A surface that pairs an exposed strand with a helix poses two chemical problems: backbone groups need hydrogen-bond partners, and greasy side chains need cover without stranding their polar neighbours. The target here, the PB1 domain of rat Next to BRCA1 gene 1 protein, presented such a surface to a nanobody.

Target sequence: QVTLNVTFKNETQSFLVSDPENTTWADVEAMVKVSFDLNTIQIKYLDEENEEISINSQGEYEEALKMANIKQGNQLQMQVHEG

Starting nanobody: QLQLVESGGGLVQAGGSLRLSCTASGRTYLMGWFRQGPGKEREFVARINGSGSLAYYADSVKGRFTISRDNAKNTLYLQMNSLKSEDTAVYYCAATSSEDYAGANPYDSWGKGTRVTVSS

Predicted starting complex, target first:
């Protein structure tokens, strides 16, 4: 189980991924758009050094999940930008 | 036309549990539960993606309610535990009939609701 802590501006929402192997990046992106009432977004996650890393594909999302599992206690800190 | 039928509502004492079901007449993608209490506006409760693997909850129900779905049965569930009088409401099932949904209120299909009353 993985928790996605997603921040837009000053608002953070937590999303529960109960089955990471069957959750696509497209699913996550769509859920974030609905939850923050946004249309076009860019999503980045923060690595353990607080550096922003862009997620633009399923593969990059899967790499972020591996990092969260190994180094961040099954949590992922994500930032959302409009545009 | 997609039809959604809720069931499982009723009268329950505070601290108790209840499970709501919603059966869809066809394929659905995003699904969710909403509720409308006496004299209140309809409010979001929880939503779940098409596969059932990704969920989001309103702060007021987080930790007490669990949304899930069984796609083989075209059925959405809401397990409600540790019920409070504030949970008294008509609960509505909502869904998208297209995978290309967008916006804050993408739901194009709604059930007629099932009534839940929590007594003290």
């Amino acid at each position: 189980q993985v928790t996605l802590n997603v921040t837009f501006k000053n608002e953070t929402q937590s999303f529960l991924v109960s089955d990471p192997e069957n959750t696509t990046w497209a699913d996550v992106e769509a859920m974030v758009k609905v939850s923050f009432d946004l249309n076009t977004i860019q999503i980045k996650y923060l690595d353990e050094e607080n550096e922003e890393i862009s997620i633009n594909s399923q593969g990059e999302y899967e790499e972020a999940l591996k990092m969260a599992n190994i180094k961040q206690g099954n949590q992922l800190q994500m930032q959302v930008h409009e545009g | 036309q997609l039809q959604l039928v809720e069931s499982g509502g009723g009268l329950v004492q505070a601290g108790g549990s209840l499970r709501l079901s919603c059966t869809a007449s066809g394929r659905t993608y995003l699904m969710g539960w909403f509720r409308q209490g006496p004299g209140k506006e309809r409010e979001f409760v929880a939503r779940i993606n098409g596969s059932g693997s990704l969920a989001y909850y309103a702060d007021s129900v987080k930790g007490r309610f669990t949304i899930s779905r069984d796609n083989a049965k075209n059925t959405l569930y809401l397990q409600m535990n540790s019920l409070k009088s504030e949970d008294t409401a008509v609960y509505y099932c909502a869904a998208t009939s297209s995978e290309d949904y967008a916006g804050a209120n993408p739901y194009d299909s709604w059930g007629k609701g099932t009534r839940v009353t929590v007594s003290s």

All the structures and binding outcomes below were computed, not measured. Numbering runs sequentially along each chain, without an antibody scheme, and every substitution is in the binder.

Initially, the binder's S53 and A55 paired backbones with target S18 and L16. Binder L30, R47, L54, Y101 and P106 covered the target helix around M31 and V34.

## A104S

The A104S mutant was predicted to associate with the target about as readily as the starting design. Serine kept alanine's packing against target D37 and added a hydrogen bond to it, perhaps merely replacing one to water. Alanine stayed.

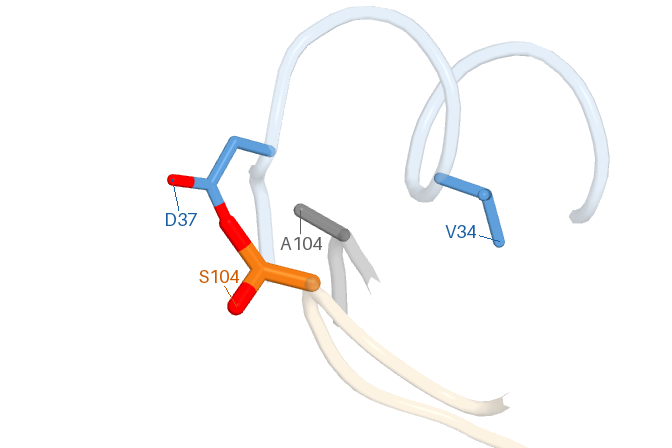
A104S beside target V34 and D37, with the old side chain gray, the new one orange and target residues blue. Each close-up shows one of several predicted models, with close polar atoms joined by dashes; the text goes by what most predictions agree on, which may be fewer bonds.

## R47Q+G52S

One would expect R47Q+G52S to bind more weakly than the starting design. Binder R47 had lain across target M31 and V34 and hydrogen-bonded to S35, while binder G52 grazed target S18. Glutamine may be too short to do both of arginine's jobs, but the mutant could not be placed reliably, and it was dropped.

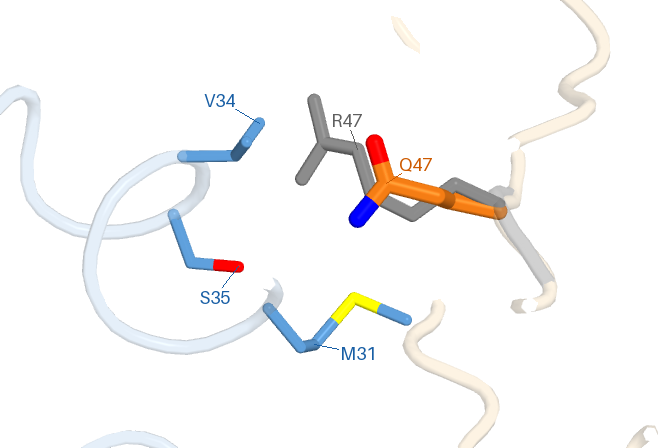
R47Q laid onto the earlier design's pose, near target M31, V34 and S35.

## A55M

Predicted affinity increased with A55M. Methionine preserved the backbone hydrogen bond to target L16 and also packed against that leucine, plausibly burying more hydrophobic surface. This became the best design so far.

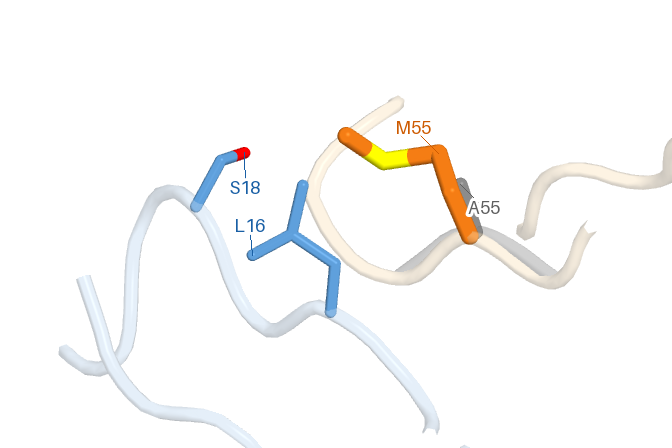
A55M with target L16 and S18.

## R47L+A104Y

R47L+A104Y destabilized the modelled complex relative to the A55M design. Leucine still touched target M31 but lost arginine's contact with V34 and, lacking a polar tip, its hydrogen bond to S35. Tyrosine only rested against target D37, as alanine had. Neither was kept.

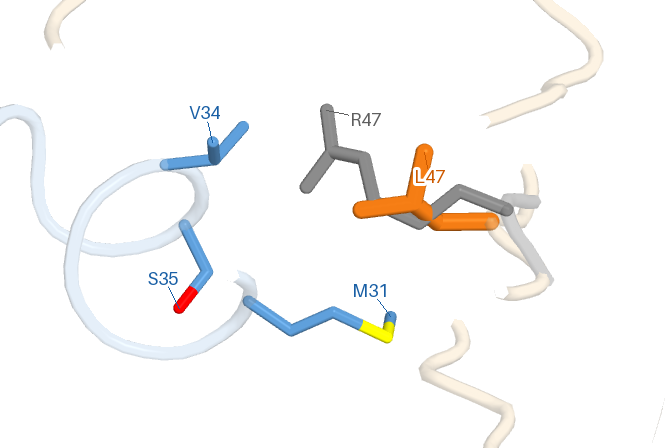
R47L with target M31, V34 and S35.

## G52K+G103F

The short version for G52K+G103F: predicted binding was far worse than for the best design so far. Binder K52 gained a backbone hydrogen bond to target S18, but the phenylalanine only brushed target V34, L38 and N39. Contacts appeared elsewhere, while binder N49 lost its bond to target D27 and binder L30 and M55 lost packing. The added bulk may have shifted the interface, and both glycines stayed.

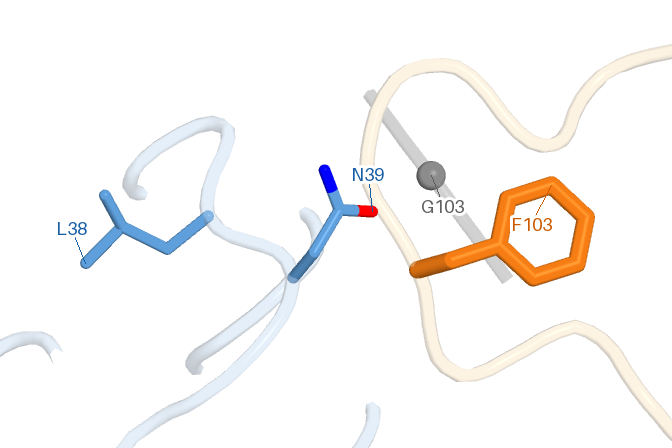
G103F with target L38 and N39.

## R47S+L54Y

R47S+L54Y was predicted to associate far less readily than the best design so far, and was discarded. Binder L54 had nestled among target T23, D27, V28 and M31. Tyrosine might crowd that space, and serine lacks arginine's reach across the helix, but no dependable pose emerged to check either idea.

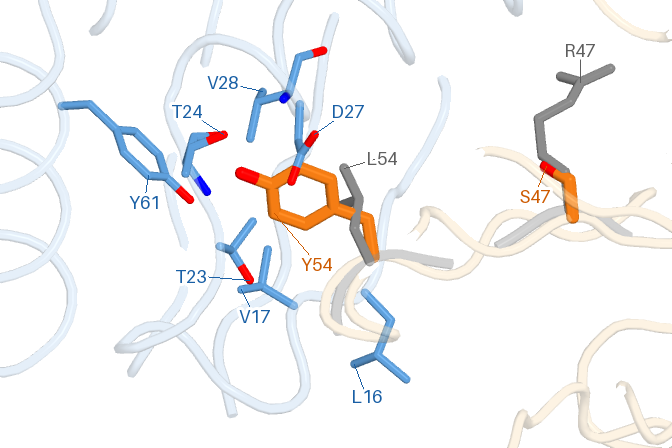
R47S+L54Y laid onto the earlier design's pose, with target residues including T23, D27 and V28.

## L30P+M55T

One would expect L30P+M55T to bind far more weakly than the best design so far. Proline gave up leucine's contact with target M31 and may have distorted its own loop. Threonine kept the backbone bond to target L16 without the packing, and binder L54 slipped away from target D27. The pair was rejected.

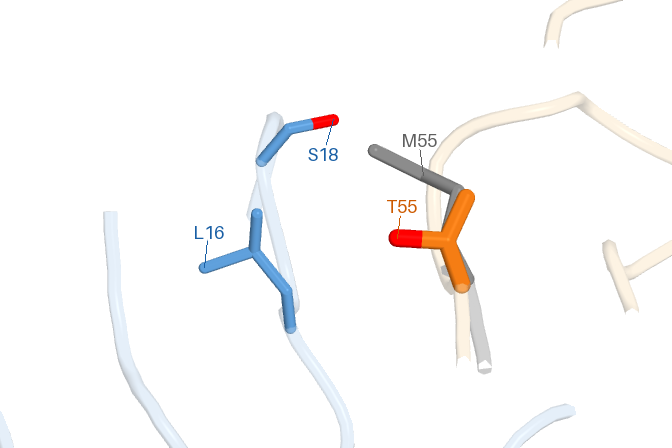
M55T with target L16 and S18.

## G103S

The G103S mutant's predicted affinity rose above that of the A55M design. Where glycine had only skimmed target V34, serine packed against K33 and hydrogen-bonded to N39 and the backbone of L38. A small hydroxyl seemed to suit this polar helix end, although binder A104 lost its packing with target D37. The substitution was carried forward.

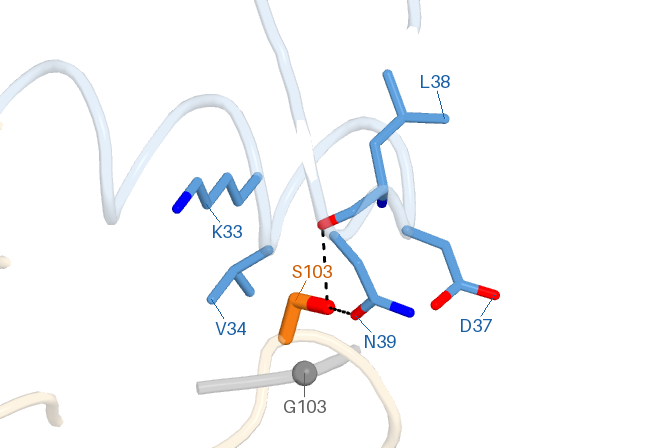
G103S with target K33, V34, D37, L38 and N39.

## Y56V+A102G

Y56V+A102G stabilized the modelled complex and became the best design so far. Tyrosine had lain against target Q13 and F15, whereas valine bridged F15 and M31, hydrophobic residues from strand and helix. Glycine made only glancing contacts but may have let its loop resettle.

Binder L54 gained target F15, and binder A104 regained target D37 and made a backbone hydrogen bond to N39. Meanwhile, binder N49 lost its bond to target D27, and binder S103 lost its hold on target K33 and L38. Neither substitution can be credited alone.

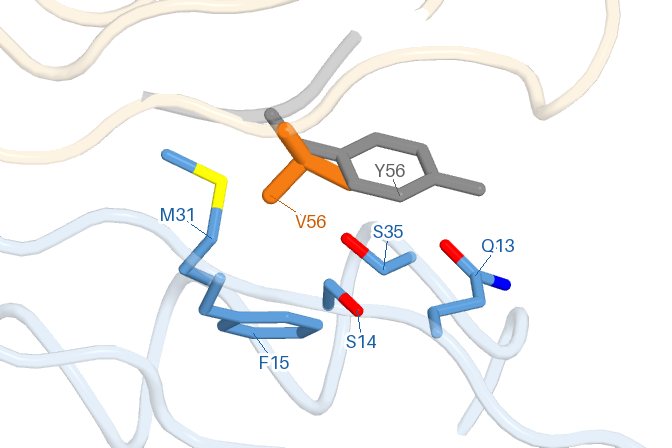
Y56V with target Q13, S14, F15, M31 and S35.

## S53G+S97T

For S53G+S97T, the prediction was essentially no change from the best design so far, which stayed. Glycine lost serine's hydrogen bond to target T23 but kept both backbone bonds to S18, suggesting that the main chain mattered most here. Binder position 97 had no lasting target contact either way.

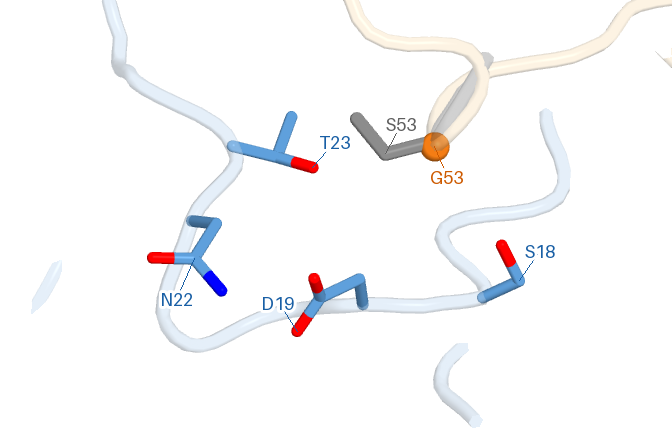
S53G with target S18, D19, N22 and T23.

## S103G

The S103G reversion was predicted to associate about as readily as the best design so far. By now serine only grazed target K33, V34, L38 and N39, and glycine did the same. Serine was retained, but its earlier advantage apparently depended on surroundings that had since changed.

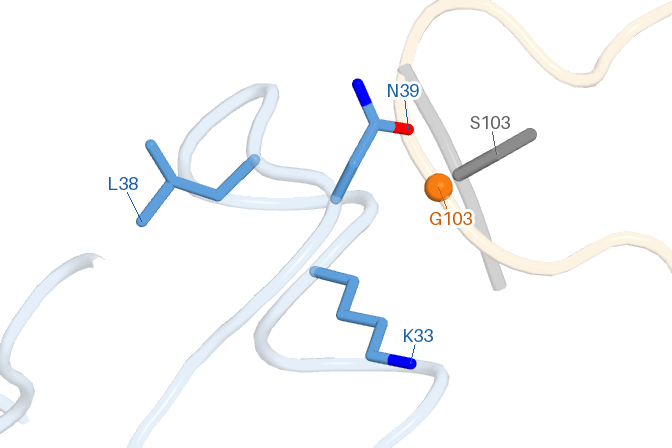
S103G with target K33, L38 and N39.

## M55T+T96S

One would expect M55T+T96S to bind about as tightly as the best design so far. Methionine no longer packed against target L16, and threonine supplied the same backbone hydrogen bond. Binder position 96 made no steady contact before or after. Neither substitution was adopted.

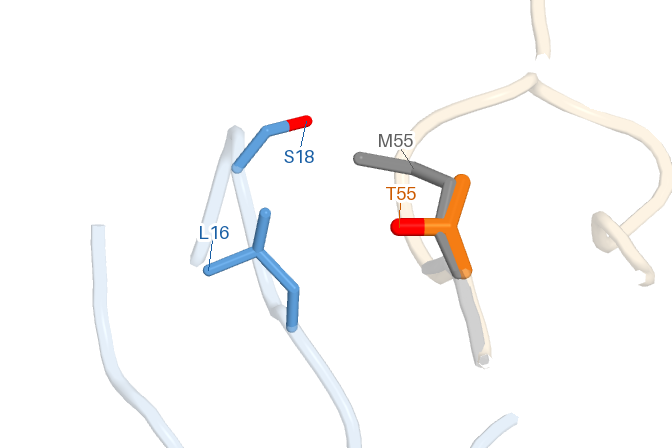
M55T beside target L16 and S18.

## N49Q+G102Y

Predicted affinity decreased with N49Q+G102Y, so the best design so far stood. The longer glutamine reached target D27 with a hydrogen bond and packing, and tyrosine settled against target A30. Despite further gains elsewhere, binder Y101 lost target A30, binder L30 lost target V34, and binder A104 lost its bond to target N39. New contacts may have displaced more useful ones.

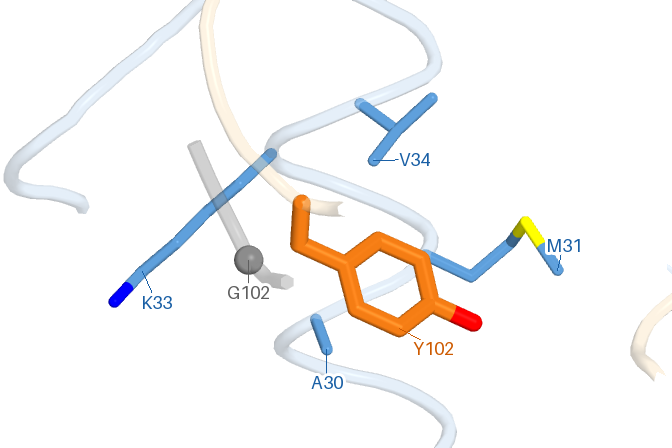
G102Y with target A30, M31, K33 and V34.

## I48M+S51H

I48M+S51H left the modelled complex about as stable as that of the best design so far. Methionine, like isoleucine, scarcely reached target M31, while histidine turned a light touch on target N22 into packing. Contacts with target D19 and L38 also appeared. The contacts do not explain the lack of improvement, and the pair was set aside.

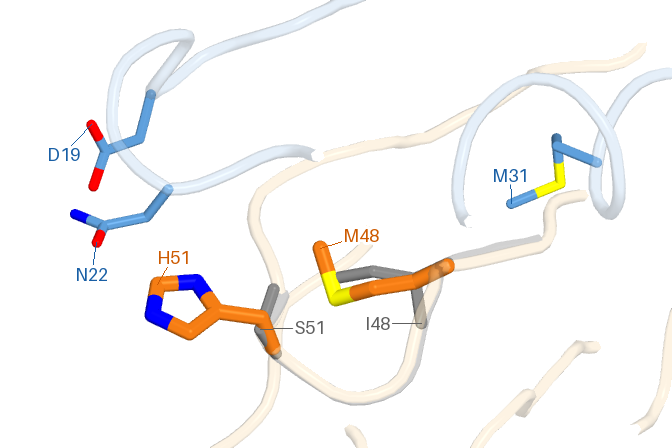
I48M+S51H with target D19, N22 and M31.

## M55T

The short version for M55T alone: no real change in predicted binding against the best design so far. The backbone bond to target L16 survived, suggesting that methionine's side chain had become dispensable in this setting. Methionine nevertheless stayed.

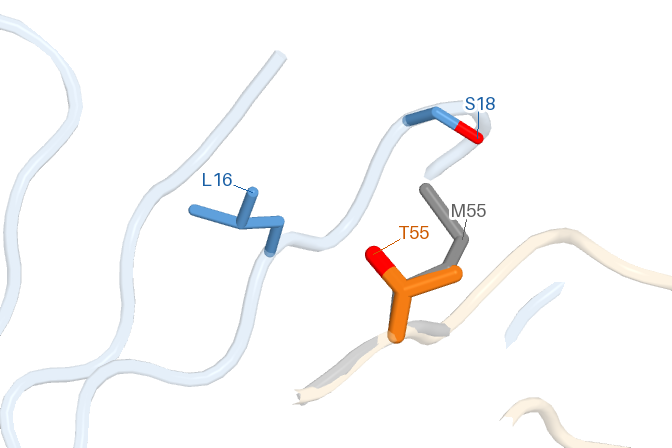
M55T near target L16 and S18.

## R47K+G102L

R47K+G102L was predicted to associate far less readily than the best design so far, and was dropped. Lysine preserved the charge, the contact with target M31 and the bond to S35, but missed V34. Leucine packed against target A30 while binder Y101 lost that contact, echoing the mutant with tyrosine at 102. Binder L30 and L54 also lost target V34 and T23, respectively. Either substitution could have unsettled the fit.

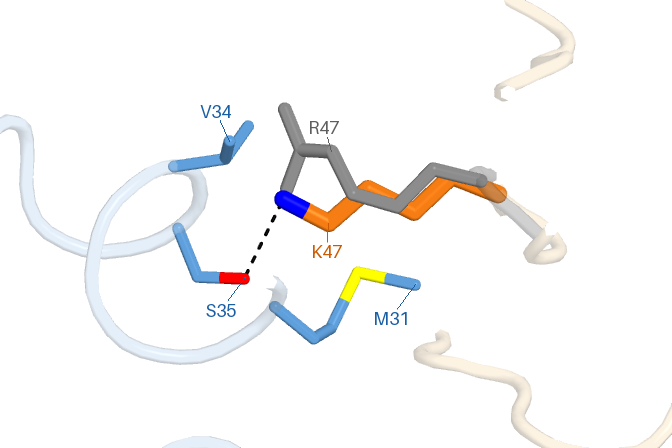
R47K with target M31, V34 and S35.

## What this target wants

The overall best design carried A55M+Y56V+A102G+G103S and was predicted to bind far better than the start, with a confidently modelled interface.

Final sequence: QLQLVESGGGLVQAGGSLRLSCTASGRTYLMGWFRQGPGKEREFVARINGSGSLMVYADSVKGRFTISRDNAKNTLYLQMNSLKSEDTAVYYCAATSSEDYGSANPYDSWGKGTRVTVSS

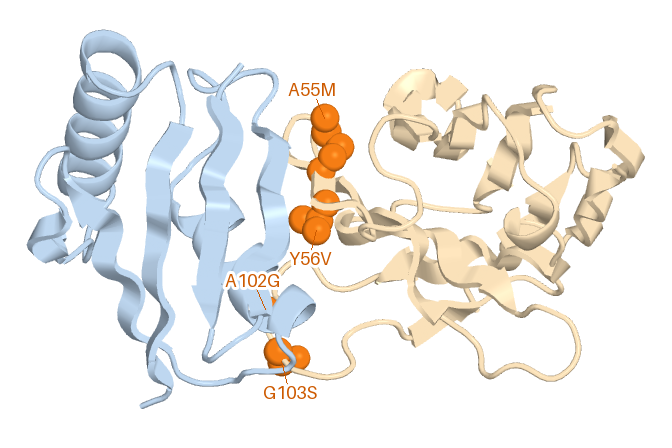
The final complex, with the target pale blue, the binder pale orange and side chains that differ from the start as orange spheres.

The predictions favored hydrophobic cover for target F15, A30, M31 and V34, supplied by binder L30, L54, V56, Y101 and P106. Arginine appeared to suit binder position 47, where its long stem packed against the helix and its polar end could bond to target S35. Every mutant replacing it fared worse, although each carried a second substitution.

Along the strand and adjoining loop, the predictions favored backbone pairing from binder positions 53 and 55 to target S18 and L16, with some freedom in the side chains. Near the helix end, they favored small residues at binder positions 102 to 104, plausibly leaving room for binder Y101 to reach target A30 and binder A104 to meet target D37 and N39.

On the evidence of paired substitutions, the changes to avoid were bulk in that loop, proline at 30, tyrosine at 54 and the loss of R47. Extra hydrogen bonds alone were no guarantee of better predicted binding, especially when packing on the helix was lost.